Client: The target is an NHL repeat-containing protein from Bdelloidea, and the binder is an antibody Fv.

Target sequence: MKWVEGAKQGIVVAGGQGQGNGLTQLYCPQGVVVDQLGTVYVADQGNDRIMRWPKGATQGSAIVGGNGRGGQSNQLYGPVGLSFDRHGNLYVVDYGNHRVQEFNIDSNA

Starting design: VH: QITLKESGPTLVKPTQTLTLTCTFSGFSLSTDWEAVSWIRQPPGKALEWLASILGVDEKYYNPSLKSRLTVTKDTSKNQVVLTMTNMDPVDTATYYCARTENIYFGYWGQGTLVTVSS VL: DIQMTQSPSSLSTSVGDRVTITCRASQDHKDYFAWYQQKPGKAPKLLIYDATNLQSGVASRFSGSGSGTDFTFTISSLQPEDVATYFCQQFSFGLSTFGQGTKLEIK

This is the structural model for those sequences.
Amino acid sequence: MKWVEGAKQGIVVAGGQGQGNGLTQLYCPQGVVVDQLGTVYVADQGNDRIMRWPKGATQGSAIVGGNGRGGQSNQLYGPVGLSFDRHGNLYVVDYGNHRVQEFNIDSNA
Amino acid sequence: QITLKESGPTLVKPTQTLTLTCTFSGFSLSTDWEAVSWIRQPPGKALEWLASILGVDEKYYNPSLKSRLTVTKDTSKNQVVLTMTNMDPVDTATYYCARTENIYFGYWGQGTLVTVSS
Amino acid sequence: DIQMTQSPSSLSTSVGDRVTITCRASQDHKDYFAWYQQKPGKAPKLLIYDATNLQSGVASRFSGSGSGTDFTFTISSLQPEDVATYFCQQFSFGLSTFGQGTKLEIK
């Protein structure tokens, strides 16, 4: 959850509609990062996916995962970490597959 | 076939640093798809996970012990090394290394008992 | 910090009986959960992964159920070779926590 500067209460910027696998929901989320445009990325571990919320969005979208737990290129198994590399690509630690995946987020792909 | 074996001292004194080596065969930690973990068990007590290292060199530590633990790998020797500082008699345990299958421990070494006493 | 409450701590029962062991986790991590068997003097053996899936080579009398915070391990008909200590495990973002164990004996 992200706090707006100057406000005395938190503002939900990702999730917020209870626990689940829907586009407004998360399950056991962790690993939040925010890019320079204010887009929020979340490791939604319980749903084995990485979710994205552009600034001001009312629902998120999966950038990877949400296709069943597994090792295929569109699947994750227990994602645990998010960061940006020096080129602005999203670096995802896919723990249960013992791999790192990188995603180009600045080309709208 | 996958095997793992723990080696190192069986007796250390309080305050000393423990260094244990896991030597394994049947898989490699050179890149991705593999991971090795350390788990200990005090005599007659529960299992306690200590650390995990992935082939992609990501490392995870038990938060209660993190300041005392270091895990490293030597992929050319098929070895993972655990270092635990400031040993105490309560750290007396059998120390296991295990191949981590996804997020679980599917293949275990036989374990090595480390006794911490004066 | 994850806390695991495994019960009972020990159990003595007869061959052929149904055995039930439970674990309650302080945190909900869905089905990132496993059960292990440990015989005296031996390393643990993984029996059940992802809460309900039987590991290859494990007898079908073993099963697991549950999701979230409450998990159950069952032996449908106890055999003499099942005398062991049983442990549960939960995974949370790279961290693993084991239950305290259940020592199973035959009367």

What is the site like?

Consultant: It combines an aromatic and aliphatic patch around Tyr77, Val80, Tyr95 and His98 with a more polar region around Tyr27, Gln45, Asp48 and Arg69. All structures and binding effects here are computed, not measured. Binder residues carry HC or LC, for heavy or light chain, and are numbered sequentially along each chain. Unprefixed residues are the target's.

Client: The first design changes HC tryptophan 33 to threonine, HC valine 56 to alanine, HC asparagine 102 to leucine and LC serine 92 to threonine. What happens?

Consultant: The original HC residues touch Tyr77, Gly96 and His98 through Val100, while the serine has no steady partner. The design is predicted to bind more weakly than the start. It has no reliable pose, and no single mutation can be blamed.

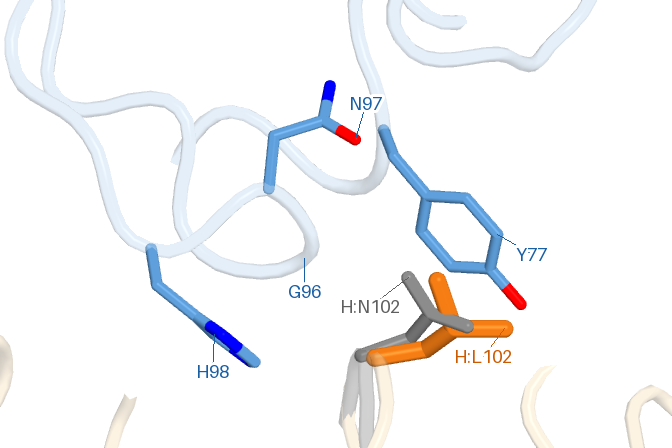
HC asparagine 102 (gray) to leucine (orange), with target Tyr77, Gly96 and His98 in blue. The close-ups each come from a single predicted structure, whose polar contacts are dashed; the text follows the consensus of the predictions, so the two can differ.

Client: And HC asparagine 102 to leucine alone?

Consultant: This CDR-H3 asparagine lies against Tyr77 and Gly96, hydrogen-bonds to the Gly96 backbone, and bonds to His98 through its own backbone. Leucine is predicted to bind far worse. No dependable pose emerges, but a branched, nonpolar side chain may suit this polar backbone edge poorly.

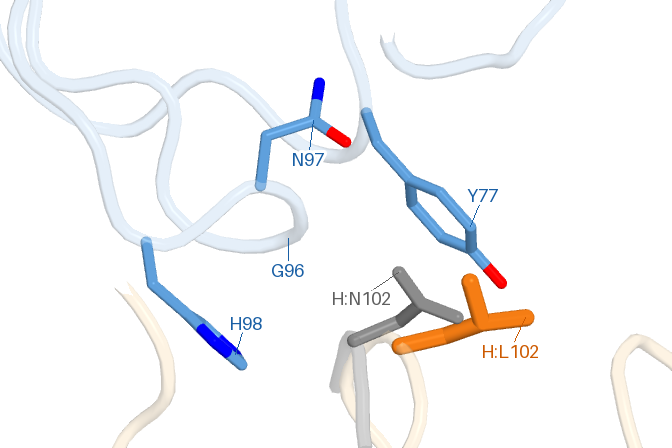
HC asparagine 102 to leucine, overlaid on the earlier pose near target Tyr77, Gly96 and His98.

Client: What about HC isoleucine 103 to valine, with LC tyrosine 32 to proline, LC aspartate 50 to glutamate and LC phenylalanine 93 to leucine?

Consultant: The isoleucine touches Tyr77 and Tyr95, and the tyrosine hydrogen-bonds to Gln45, Asp48 and Gly78. The aspartate pairs with Arg69, and the phenylalanine meets Cys28, Gln30 and Gln45. This design is much less likely to bind, by the model. Proline cannot supply tyrosine's bonds, though with four mutations and no clear pose the cause stays open.

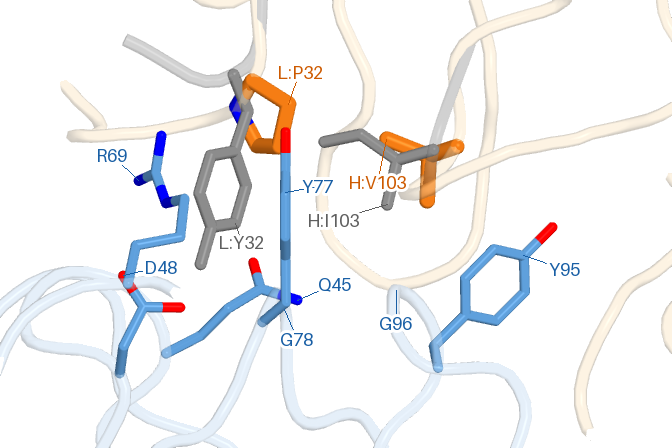
LC tyrosine 32 to proline and HC isoleucine 103 to valine, overlaid on the earlier pose near target Gln45, Asp48, Tyr77 and Tyr95.

Client: HC alanine 35 to serine?

Consultant: This CDR-H1 alanine rests against His98. The mutation is predicted to be deleterious. The pose is uncertain, but a hydroxyl may be costly to bury where a methyl group fits.

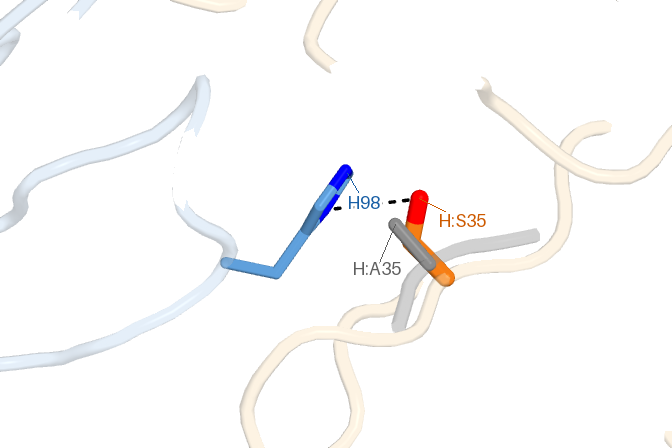
HC alanine 35 to serine, beside target His98.

Client: How does LC lysine 30 to phenylalanine fare?

Consultant: The CDR-L1 lysine runs along Tyr27 and Gly46 and hydrogen-bonds to the Gly46 backbone. Phenylalanine is expected to reduce affinity. Its placement is unresolved, though its inability to donate that bond is a plausible cause.

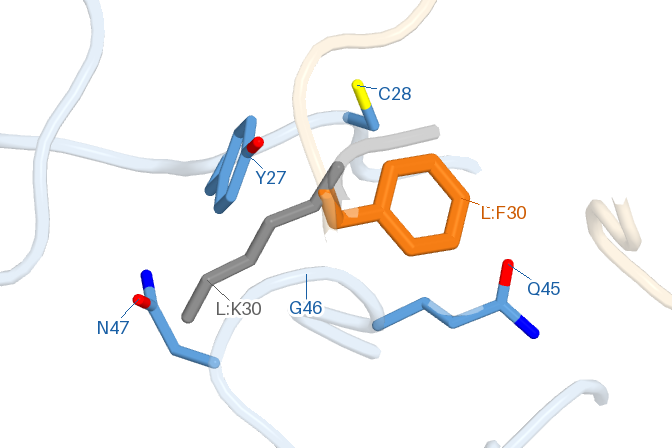
LC lysine 30 to phenylalanine, near target Tyr27 and Gly46.

Client: And LC lysine 30 to arginine?

Consultant: With the same contacts at stake, this is predicted to be neutral, so the start remains the incumbent. Arginine keeps the Tyr27 contact and the Gly46 bond, suggesting that another long, positive donor can serve. Elsewhere, HC Trp33 gains contact with Arg99 and LC His29 with Cys28, without evident benefit.

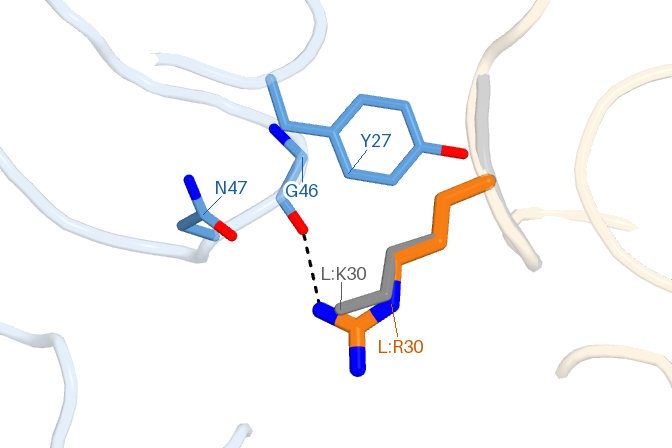
LC lysine 30 to arginine, near target Tyr27, Gly46 and Asn47.

Client: Suppose we combine HC valine 56 to isoleucine, HC asparagine 102 to glycine, LC lysine 30 to tyrosine and LC phenylalanine 93 to glycine?

Consultant: Their contacts span the site, including Val100, Gly96, Gly46 and Gln45 respectively. The combination is predicted to bind worse. It gives no trustworthy pose, and the four effects cannot be separated.

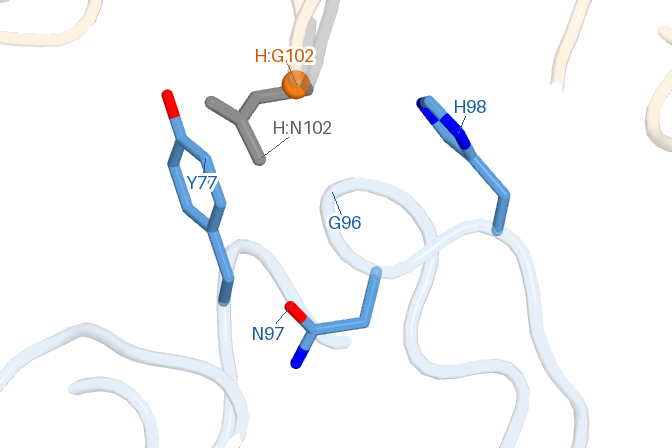
HC asparagine 102 to glycine, near target Tyr77, Gly96 and His98.

Client: What if HC asparagine 102 to glycine and LC lysine 30 to tyrosine come with HC tyrosine 60 to phenylalanine and HC isoleucine 103 to valine?

Consultant: Besides the bonds to Gly96 and Gly46, this involves HC Tyr60 against Val80 and Tyr95, and HC Ile103 against Tyr77 and Tyr95. The design is less likely to bind, by the model. Lost hydrogen bonds could contribute, but the geometry is too uncertain to say.

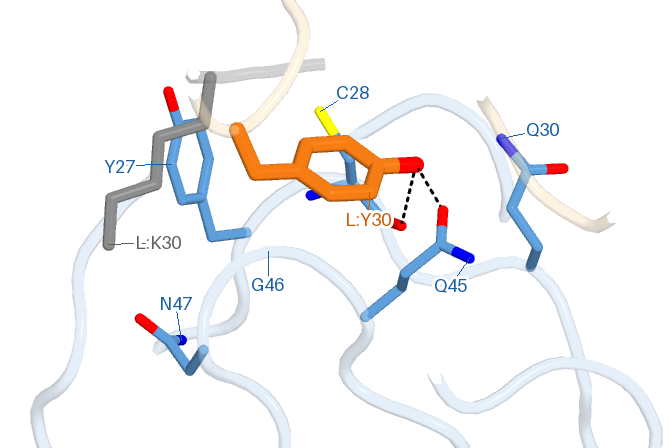
LC lysine 30 to tyrosine, near target Tyr27, Gln45 and Gly46.

Client: LC lysine 30 to isoleucine, by itself?

Consultant: Again the lysine's partners are Tyr27 and Gly46. Isoleucine is predicted to bind far more weakly. There is no settled pose, but a short, branched hydrocarbon presumably lacks both the reach and the donor needed here.

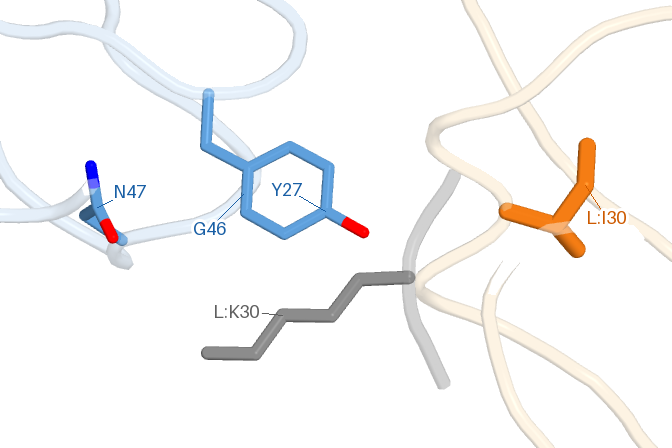
LC lysine 30 to isoleucine, overlaid on the earlier pose near target Tyr27 and Gly46.

Client: What does HC tryptophan 33 to aspartate do?

Consultant: This CDR-H1 tryptophan bonds to His98 only through its backbone. Aspartate is predicted to bind more tightly, and this design becomes the incumbent. The new residue just grazes Asn97 and His98, and HC Asp32 loses contact with Arg99, so the contacts don't explain the gain.

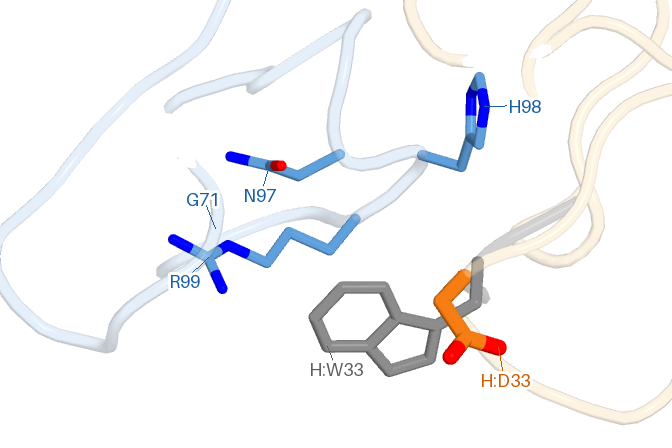
HC tryptophan 33 to aspartate, near target Asn97, His98 and Arg99.

Client: On that background, LC aspartate 28 to tyrosine?

Consultant: The CDR-L1 aspartate sits against Tyr27 and hydrogen-bonds to it. Tyrosine is expected to reduce affinity sharply. Without a firm pose, I can only infer that a bulky ring cannot replace the carboxylate's interaction.

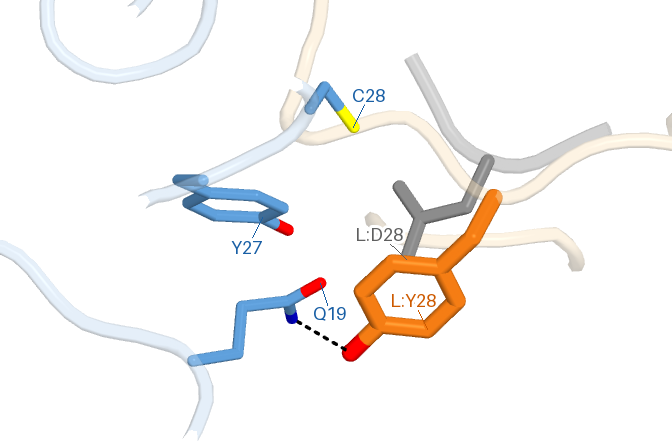
LC aspartate 28 to tyrosine, near target Gln19, Tyr27 and Cys28.

Client: HC leucine 54 to aspartate?

Consultant: This CDR-H2 leucine nestles against Tyr95 and His98. The mutation is predicted to be strongly deleterious. The new arrangement is unclear, but it probably trades nonpolar packing for a charge that is costly to bury.

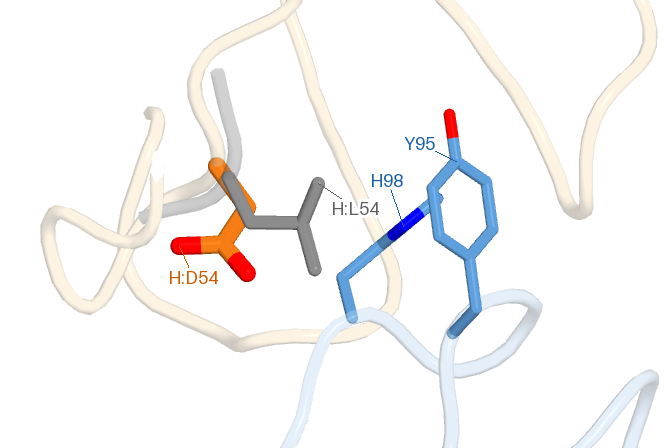
HC leucine 54 to aspartate, overlaid on the earlier pose beside target Tyr95 and His98.

Client: How about LC aspartate 28 to glycine?

Consultant: That removes the side chain bonded to Tyr27, and the design is predicted to bind much worse. Glycine merely brushes Cys28. LC His29 gains contact with Cys28, but LC Lys30 loses its Gly46 bond, HC Leu54 leaves Tyr95, and HC Glu58 leaves Val93. Since both larger and smaller replacements fare badly, the carboxylate itself may help seat the binder.

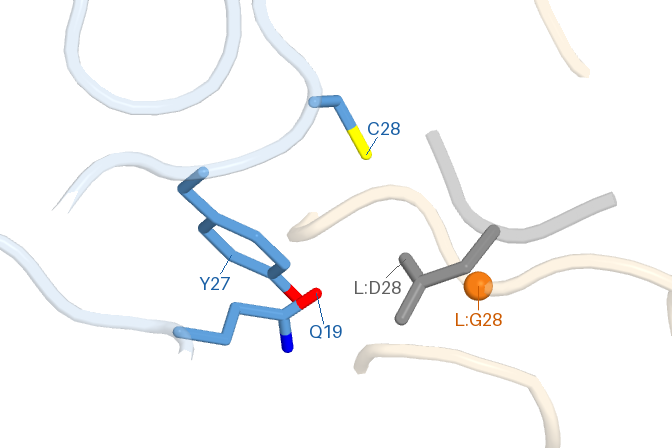
LC aspartate 28 to glycine, near target Gln19, Tyr27 and Cys28.

Client: And LC lysine 30 to tyrosine alone?

Consultant: The incumbent's lysine still touches Tyr27 and bonds to Gly46. Tyrosine is predicted to bind far more weakly. It contacts Tyr27, Gly46 and also Arg69, but the backbone bond is gone. Extra packing apparently cannot replace a flexible, positive donor.

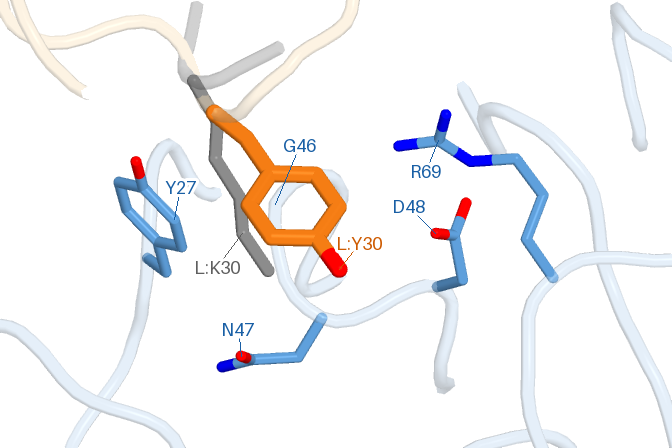
LC lysine 30 to tyrosine, near target Tyr27, Gly46 and Arg69.

Client: HC glutamate 58 to phenylalanine?

Consultant: This CDR-H2 glutamate leans on Val93. The mutation is expected to reduce affinity. Phenylalanine reaches both Val93 and Val100, so contacts alone don't account for the loss.

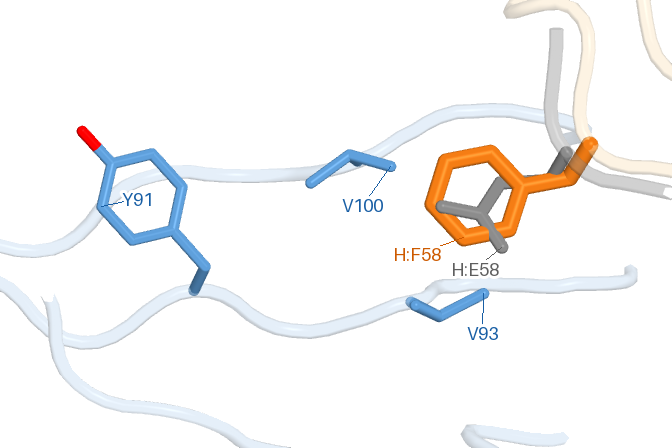
HC glutamate 58 to phenylalanine, near target Tyr91, Val93 and Val100.

Client: What about LC phenylalanine 93 to glycine alone?

Consultant: In the incumbent, this CDR-L3 ring lies against Gln30 and Gln45. Glycine is predicted to be beneficial and is carried forward. Its backbone hydrogen-bonds to Gln45, LC Ser92 gains bonds to Gln30 and Gln45, and LC Asp28 gains one to Gln19. Removing the ring probably lets the loop settle against these polar residues. The same mutation appeared in an earlier unfavorable combination, so a group's outcome need not apply to each member.

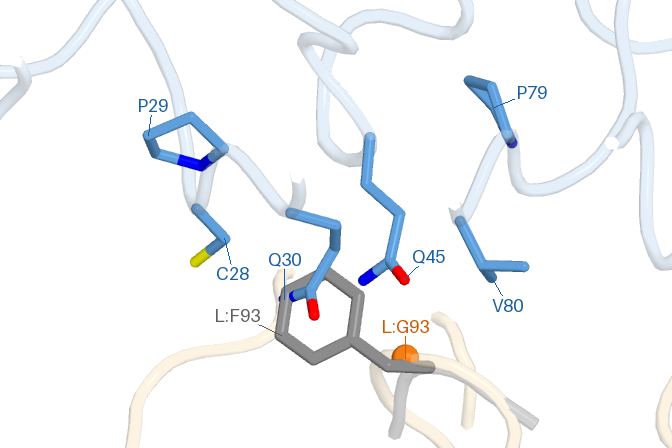
LC phenylalanine 93 to glycine, near target Cys28, Gln30 and Gln45.

Client: Now take HC threonine 100 to leucine, HC asparagine 102 to glutamine, HC isoleucine 103 to valine and LC histidine 29 to methionine. What follows?

Consultant: The threonine scarcely reaches His98, the asparagine bonds to Gly96 and His98, the isoleucine meets Tyr77 and Tyr95, and the histidine touches Cys28. Together the mutations are expected to enhance affinity, and all four enter the incumbent.

HC Leu100 now lies against Tyr95, while HC Val103 and LC Met29 keep their predecessors' partners. HC Gln102 retains the packing and the His98 bond but not the Gly96 bond, which is therefore dispensable in this setting. LC Tyr32 and LC Ser92 lose their bonds to Gln45. Better cover of Tyr95 may outweigh those losses, but no mutation is isolated.

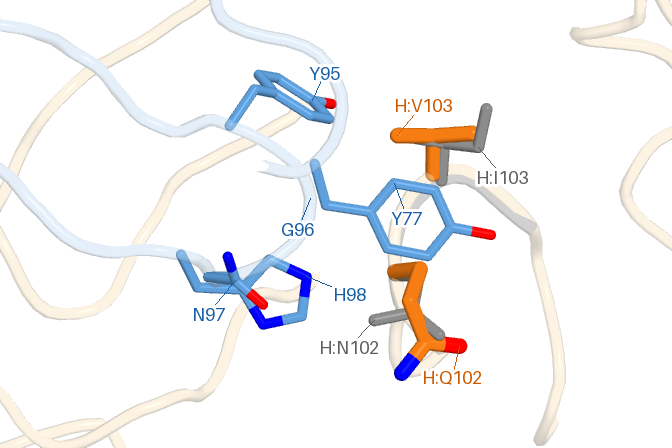
HC asparagine 102 to glutamine and HC isoleucine 103 to valine, near target Tyr77, Tyr95, Gly96 and His98.

Client: LC tyrosine 32 to glutamine?

Consultant: This CDR-L1 tyrosine fits among Gln45, Arg69, Tyr77 and Gly78, hydrogen-bonding to Asp48, Arg69 and the Gly78 backbone. With glutamine the design is far less likely to bind, by the model. No convincing pose results, but glutamine probably cannot supply both the ring's broad surface and its hydroxyl's reach.

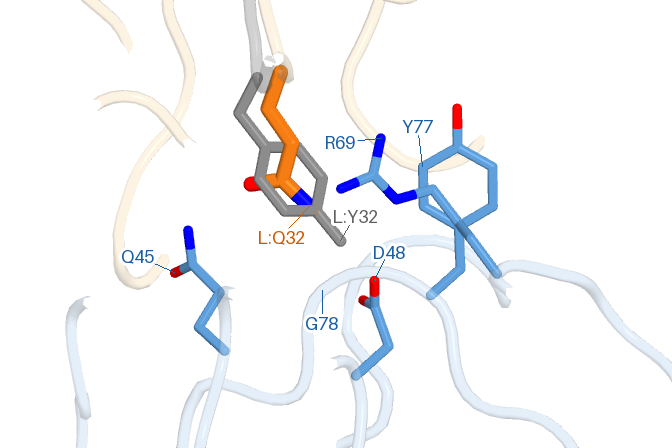
LC tyrosine 32 to glutamine, overlaid on the earlier pose near target Gln45, Asp48, Arg69 and Gly78.

Client: Which design is best overall?

Consultant: The one carrying HC Asp33, HC Leu100, HC Gln102, HC Val103, LC Met29 and LC Gly93. It is predicted to bind far better than the start, with moderate confidence in its modelled interface.

Final design: VH: QITLKESGPTLVKPTQTLTLTCTFSGFSLSTDDEAVSWIRQPPGKALEWLASILGVDEKYYNPSLKSRLTVTKDTSKNQVVLTMTNMDPVDTATYYCARLEQVYFGYWGQGTLVTVSS VL: DIQMTQSPSSLSTSVGDRVTITCRASQDMKDYFAWYQQKPGKAPKLLIYDATNLQSGVASRFSGSGSGTDFTFTISSLQPEDVATYFCQQFSGGLSTFGQGTKLEIK

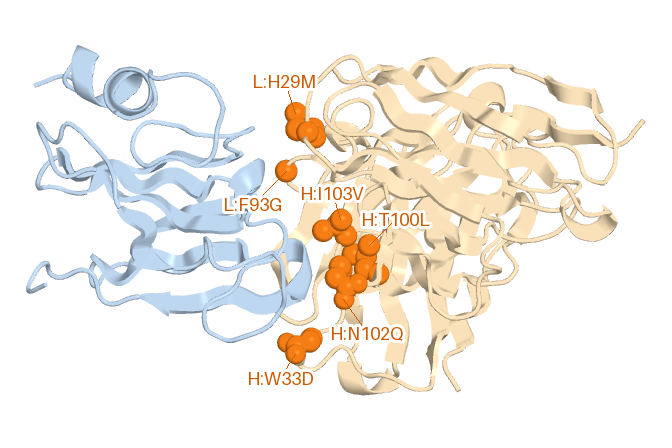
The final complex, with the target pale blue, the binder pale orange and side chains that differ from the start as orange spheres.

Client: So what does this target want from a binder?

Consultant: On the polar side, the predictions favor aspartate at LC 28 for Tyr27, lysine or arginine at LC 30 for the Gly46 backbone, and tyrosine at LC 32. They prefer glycine to phenylalanine at LC 93, beside the target's glutamines. LC Asp31 and LC Asp50 form modelled salt bridges with Arg69, though neither is varied alone.

Around Tyr95 and His98, they favor nonpolar packing from HC Ala35 and HC Leu54, with HC Tyr60 and LC Phe91 also in contact. HC Leu100, HC Gln102, HC Val103 and LC Met29 are supported only as a set. Aspartate is preferred to tryptophan at HC 33, for unclear reasons.

They argue against adding polarity at HC 35 or HC 54, leucine at HC 102, phenylalanine at HC 58, and aromatic or branched hydrophobic residues at LC 30. They also disfavor giving up the LC 28 carboxylate or the LC 32 tyrosine.